The binder covered a largely helical surface on the DUF6794 domain-containing protein from a Methylobacteriaceae bacterium. Leucine, methionine, tyrosine and tryptophan side chains gave this site hydrophobic character, alongside several polar and charged residues.

Target sequence, possibly one domain of the protein: MMESEARFEIEELVEKLTPEDRKLLRDMSESELIQLHLGYGMWLRNQFRRGELPHLFKSCSARIRSEDRSFDAISTVAIREIWLHIRAAR

Starting nanobody: QVQLQESGGGLVQAGGSLRLSCAASGNSISRSFMGWYRQAPGKEREFVAAINSGGSTSYADSVKGRFTISRDNAKNTVYLQMNSLKPEDTAVYYCASALGRYWGQGTQVTVSS

Predicted structure:
Amino acid sequence: MMESEARFEIEELVEKLTPEDRKLLRDMSESELIQLHLGYGMWLRNQFRRGELPHLFKSCSARIRSEDRSFDAISTVAIREIWLHIRAAR
Amino acid sequence: QVQLQESGGGLVQAGGSLRLSCAASGNSISRSFMGWYRQAPGKEREFVAAINSGGSTSYADSVKGRFTISRDNAKNTVYLQMNSLKPEDTAVYYCASALGRYWGQGTQVTVSS
Repeated sequence: MMESEARFEIEELVEKLTPEDRKLLRDMSESELIQLHLGYGMWLRNQFRRGELPHLFKSCSARIRSEDRSFDAISTVAIREIWLHIRAAR
Repeated sequence: QVQLQESGGGLVQAGGSLRLSCAASGNSISRSFMGWYRQAPGKEREFVAAINSGGSTSYADSVKGRFTISRDNAKNTVYLQMNSLKPEDTAVYYCASALGRYWGQGTQVTVSS
């Protein structure tokens, strides 16, 4: 389940990506998403620490299946949710 | 493939300024999500600054108010203006594009006291 507020925040993030970045993300496999950990993931973690994406943060925190509740783990879930969103769109 | 080349690093005294450039080739970085990151000896790479497709910027707390990221789409280049430099800013600075899929080779910034 993705809350409407968290979905809205994902949509805002995706709107700030170029068509080329969206295509790159869309074409990545799930196993390749770790490649974004030091780039986009690090930026997301900064946003989470600053309280900028509160609904996405809360939703991703609730979706973690392990005991690891670090910003690293939360951003990993967030990247996957963004990726799923892009793949579901056309 | 995108190729990124950083330039503008060097040795500077504390309180000084440097402007880093990241020139892209292969693909346009126009409005692309671009970021600057840095890594000091013995430390993990850390986030410095990012600029999104809409031109909104974000900064690490340690550099906010001192560093400015900007983009010149006509030159396919992203800049990092670094003012009021401190010895703790000493690091190799990297630019990244495509959400972190592509990275430059880095440029050394050394701030002496």

Numbering ran sequentially along each chain, without an antibody scheme. Initially, the binder's CDR1 met target D21, Y40 and W43, CDR2 met K16 and W43, and CDR3 covered residues from L24 to Y40. The framework also took part, reaching target residues from L38 to R50. All structures and binding effects came from computation, not experiment. Each variant was built on and compared with the best design so far, called the reference.

## Variant 1: F33L and G100N

Binder F33, in CDR1, lay against target Y40 and W43 and hydrogen-bonded to D21 through its backbone. G100, in CDR3, grazed target Q35 and G39. With F33L and G100N, the design ranked worse. No reliable pose emerged to explain why, and both edits were dropped.

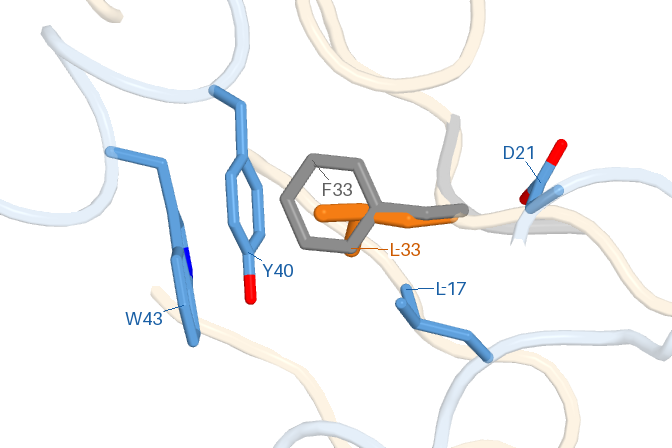
F33L laid onto the earlier pose, with the old side chain gray, the new one orange, and target L17, D21, Y40 and W43 blue. Dashes in these pictures mark polar contacts in a single prediction; the text counts only contacts that most of the models share.

## Variant 2: N52D

N52D changed a CDR2 asparagine resting against target K16. Predicted affinity increased, making this the reference. D52 kept the same contact, and its negative charge probably suited the lysine better than the neutral amide had.

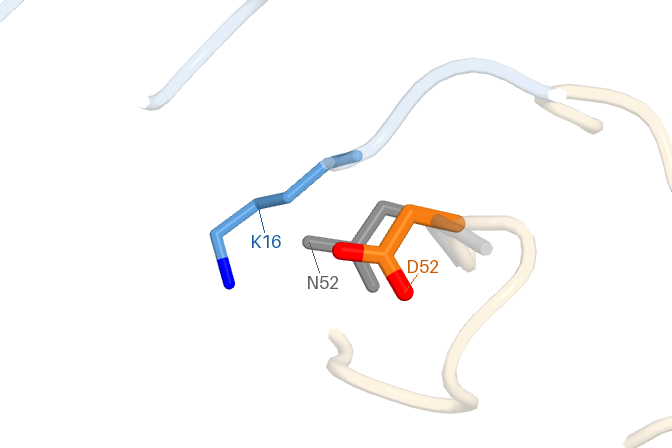
N52D beside target K16.

## Variant 3: L99F and G100A

In CDR3, L99 contacted target L25 and Y40 and shared a backbone hydrogen bond with Y40, while binder G100 skimmed Q35 and G39. The predicted effect of L99F with G100A was negative. F99 added target L17, D21 and L36 but lost the hydrogen bond, A100 found no steady partner, and binder R101 left target L24. The pair may have displaced the loop, and was discarded.

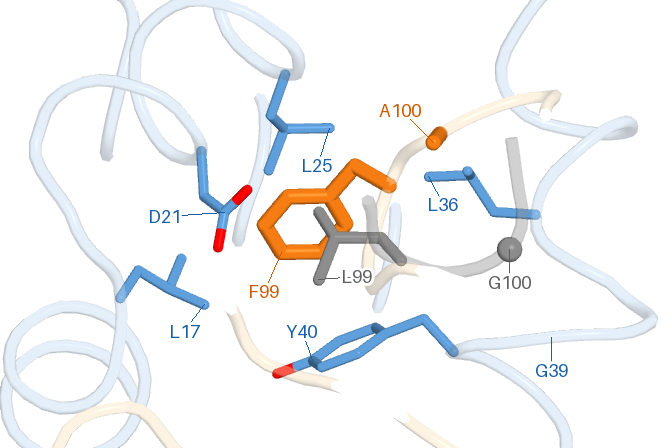
L99F and G100A with target L17, D21, L25, L36, G39 and Y40.

## Variant 4: L99F

L99F alone replaced the leucine lying on target L25 and Y40. The ranking was about the same, so the reference stood. F99 made the same extra contacts and retained the backbone bond. This implicated G100A in the previous loss, perhaps because the loop needed glycine's flexibility.

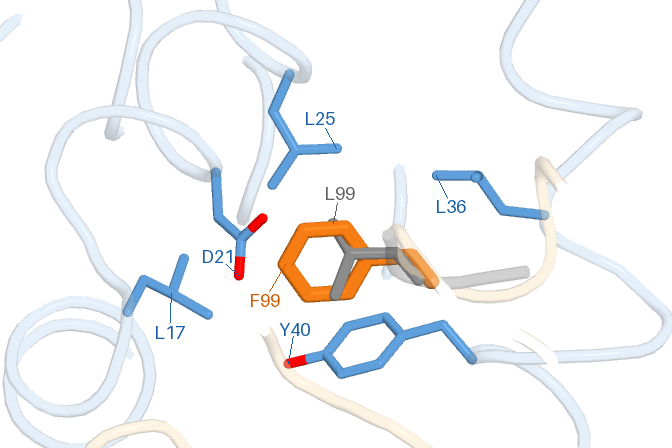
L99F among target L17, D21, L25, L36 and Y40.

## Variant 5: I29L and R101L

I29L altered a CDR1 residue without steady target contact. R101L replaced a CDR3 arginine that touched target L24, M28 and L36 and hydrogen-bonded to Q35. Predicted affinity was essentially unchanged, and neither edit was kept. L29 remained unengaged, L101 touched only target L36, and binder A50 lost target W43. The arginine's extra contacts appeared dispensable.

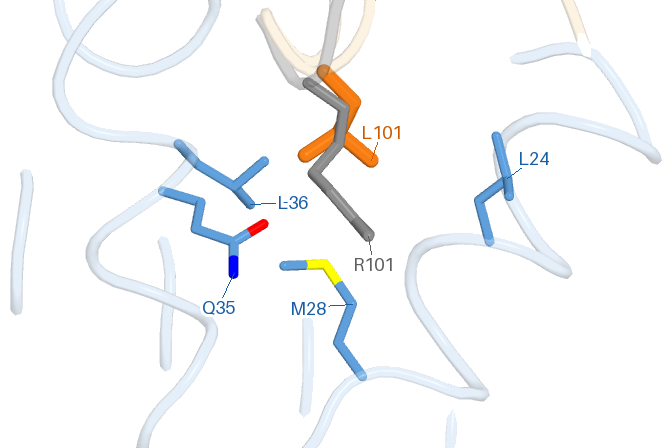
R101L with target L24, M28, Q35 and L36.

## Variant 6: A98V and R101L

A98V enlarged a CDR3 alanine that brushed target D21 and L24, and R101L again replaced the arginine contacting target L24, M28, Q35 and L36. The pair ranked better and became the reference. V98 nestled against target Y40 and W43, forming a backbone hydrogen bond with Y40, and L101 met target L24. Binder F33 lost target D21 and Y40, and binder A50 lost W43. Valine's cover of the aromatic rings plausibly helped, although A98V was never tested alone.

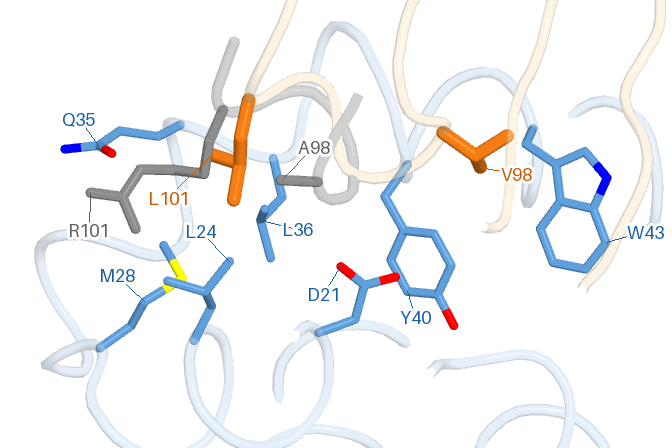
A98V and R101L with target D21, L24, M28, Q35, L36, Y40 and W43.

## Variant 7: S32N

S32N lengthened a CDR1 serine that now only skimmed target T18. The predicted effect was neutral, leaving the reference in place. N32 touched T18 just as lightly, apparently adding nothing.

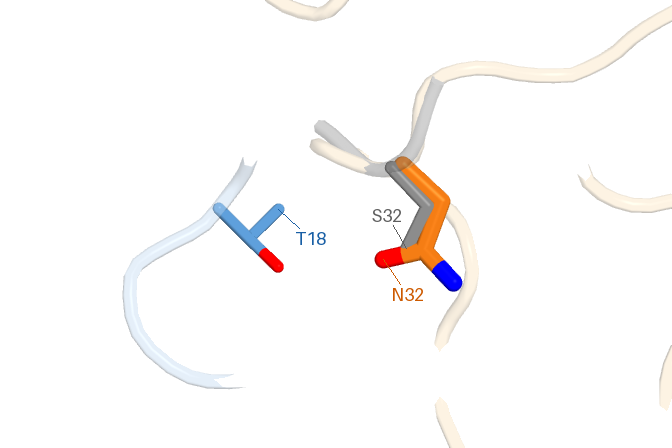
S32N near target T18.

## Variant 8: G100Q

G100Q added a side chain to the CDR3 glycine that grazed target G39 and Y40. Predicted affinity decreased, and glycine stayed. Q100 gained contact with target L24, which did not explain the loss. As with alanine, a side chain may have disturbed the loop's preferred shape.

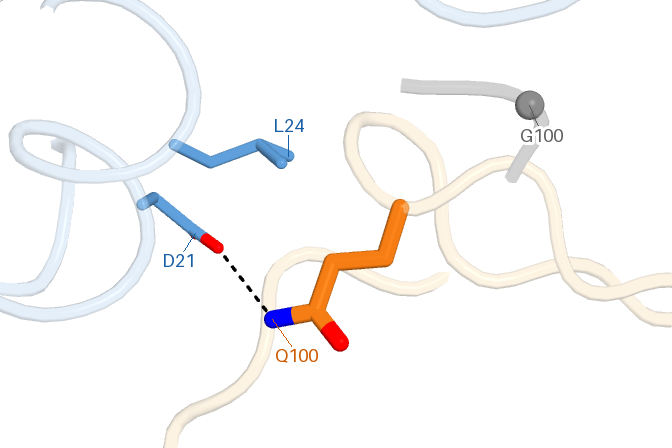
G100Q with target D21 and L24, the old binder laid onto the new pose.

## Variant 9: S56E and L99F

S56E changed a CDR2 serine with no lasting target contact, and L99F replaced the leucine now on target D21 and Y40. The variant ranked about level and was not adopted. E56 formed a salt bridge with target K16 while binder D52 lost its own, suggesting one acid merely replaced another. F99 added target L17, L25 and L36, and binder W103 gained G39, without net benefit.

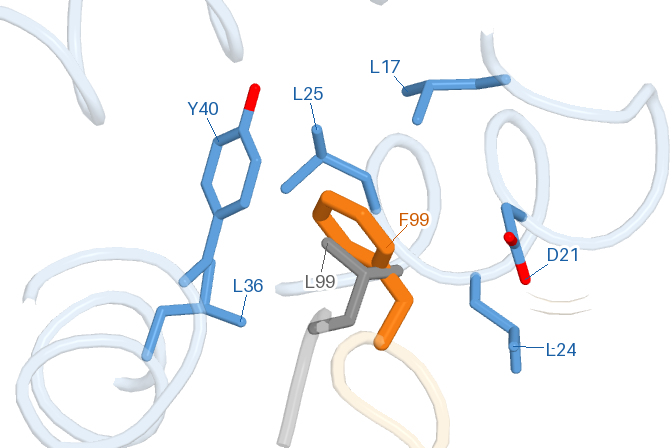
L99F against target L17, D21, L24, L25, L36 and Y40.

## Variant 10: D52N

D52N reverted the CDR2 aspartate, which in this reference both leaned on target K16 and formed a salt bridge with it. The predicted effect was negative, so D52 remained. N52 scarcely reached the lysine, supporting the inference that charge mattered here.

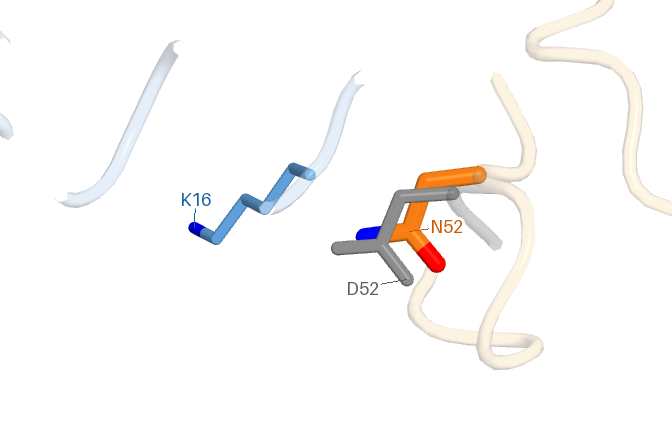
D52N beside target K16.

## Variant 11: D52N and V98I

D52N again replaced the salt-bridge partner of target K16, while V98I enlarged the valine on target Y40 and W43. This combination ranked worse and was set aside. N52 touched K16 without a salt bridge, I98 preserved valine's contacts, and binder L99 gained target L36. The missing charge could have accounted for the decline, leaving isoleucine's own effect uncertain.

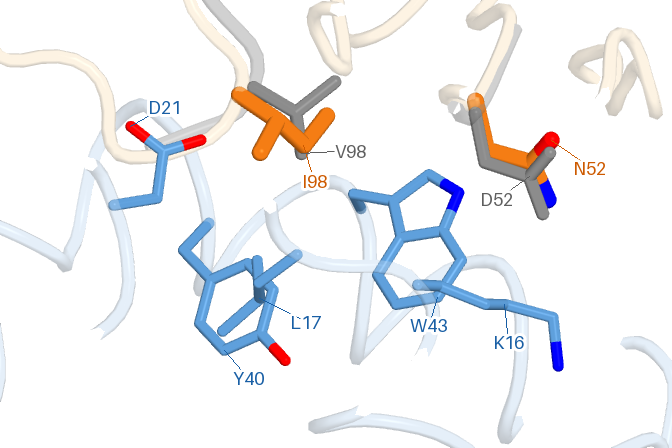
D52N and V98I with target K16, L17, D21, Y40 and W43.

## Variant 12: S53I and G54L

In CDR2, S53 lightly touched target E15 and K16, and binder G54 had no consistent partner. With S53I and G54L, predicted affinity increased, and both entered the reference. I53 lay across target K16, L17 and T18, whereas L54 only brushed E15. Added nonpolar contact from isoleucine seemed the likelier cause, but the edits were not separated.

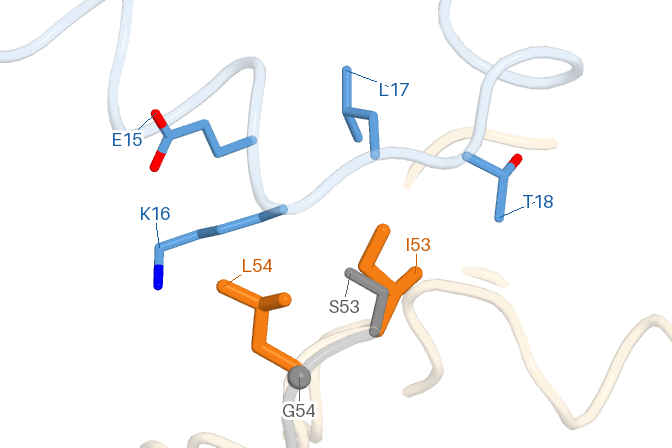
S53I and G54L with target E15, K16, L17 and T18.

## Variant 13: L99F

L99F was applied to the new reference, where the leucine contacted target L17, D21, L25 and Y40. It ranked worse, and leucine was retained. F99 added target L24 and L36, but binder I53 lost target L17. The ring, tolerated before I53 was present, may have competed with it for space around L17.

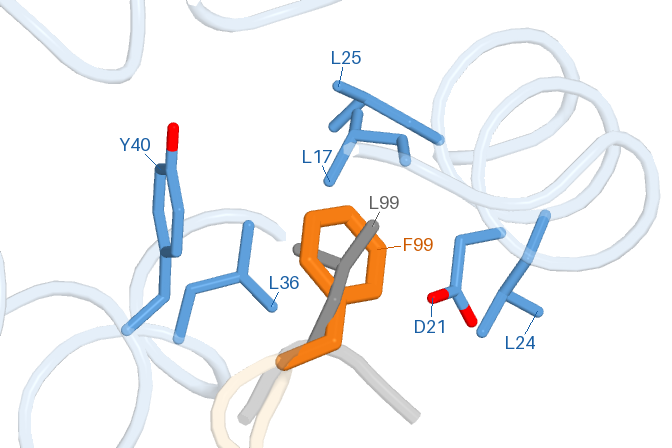
L99F among target L17, D21, L24, L25, L36 and Y40.

## Variant 14: Y59D and L99I

Y59D replaced a CDR2 tyrosine whose backbone hydrogen-bonded to target N46, and L99I reshaped the side chain on target L17, D21, L25 and Y40. Predicted affinity held about steady, and the reference was unchanged. Both positions kept their contacts, which likely explained the tolerance. Elsewhere, binder W103 gained target L38 and binder I53 lost L17, so losing that contact was not always costly.

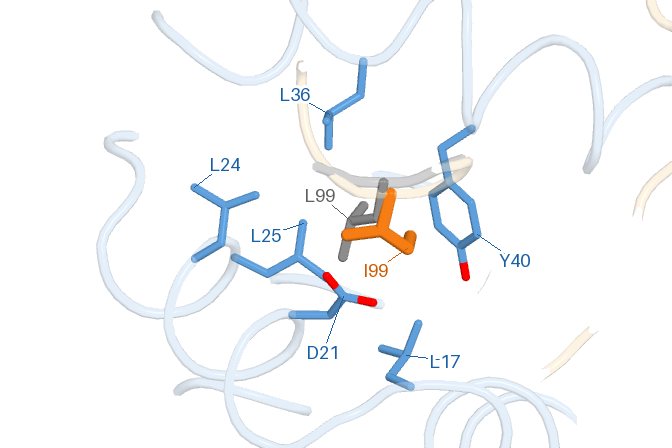
L99I with target L17, D21, L24, L25, L36 and Y40.

## Variant 15: F33R and D52S

F33R replaced the CDR1 ring lying against target K16 and W43, and D52S removed the acid paired with K16. The predicted effect was strongly negative, and both were rejected. The pose was too uncertain to assign contacts. Adding a positive charge near the lysine while removing a negative one may have caused repulsion.

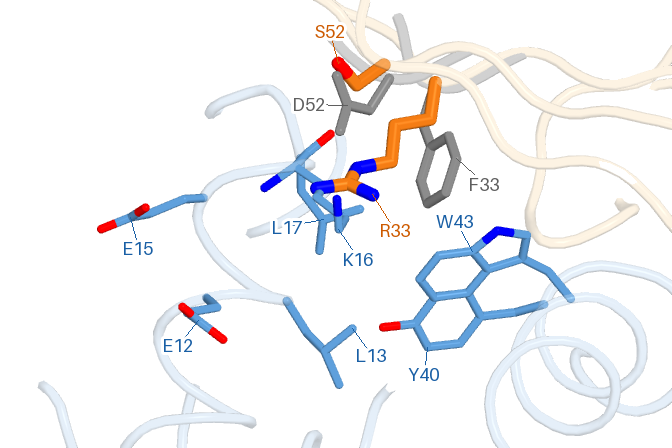
F33R and D52S laid onto the earlier pose, with target residues including E15, K16, Y40 and W43.

## Variant 16: I53L and V98M

Binder I53 spanned target K16, L17 and T18, while binder V98 sat on Y40 and W43. With I53L and V98M, the design ranked far worse, and the reference stood. L53 retained only target T18, M98 kept valine's contacts and backbone bond, and binder W103 gained target L38. Reduced CDR2 contact or a poorer fit of the long, flexible methionine could each have contributed.

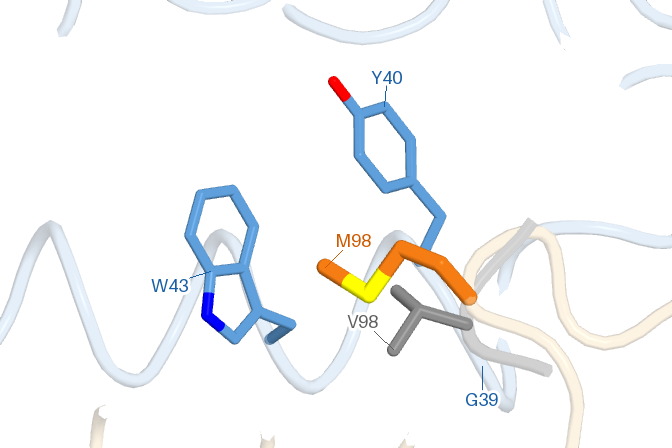
V98M with target G39, Y40 and W43.

## The final design

Variant 12 was the best overall, carrying N52D, S53I, G54L, A98V and R101L. It ranked far better than the start, with a confidently predicted interface.

Final sequence: QVQLQESGGGLVQAGGSLRLSCAASGNSISRSFMGWYRQAPGKEREFVAAIDILGSTSYADSVKGRFTISRDNAKNTVYLQMNSLKPEDTAVYYCASVLGLYWGQGTQVTVSS

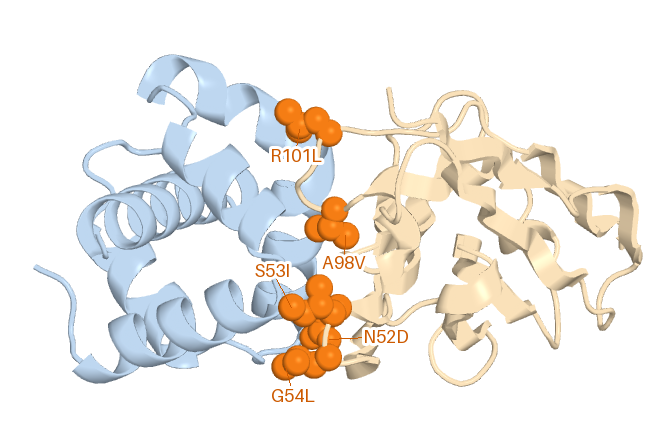
The whole final complex, with the target pale blue, the binder pale orange and side chains that differ from the start as orange spheres.

Around target K16, the predictions favored a binder with aspartate at 52 to complement the charge, and hydrophobic neighbors: F33, which also reached target W43, and I53, introduced together with L54. In CDR3 they favored compact aliphatic side chains, with V98 on target Y40 and W43, leucine or isoleucine at 99 against target L17, D21, L25 and Y40, and L101 on target L36. Glycine was preferred at 100.

Unedited binder residues completed the modelled interface, though their importance went untested. Aromatic Y37 and F47 covered target G39, M42, W43 and N46, binder S58 hydrogen-bonded to target W43, and binder D61 formed a salt bridge with target R50.

The predictions argued against neutralizing binder position 52 or adding a side chain at 100. Replacing F33 and combining I53L with V98M were also disfavored, on evidence from paired edits only. Phenylalanine at 99 touched more of the target every time, yet no variant carrying it increased predicted affinity.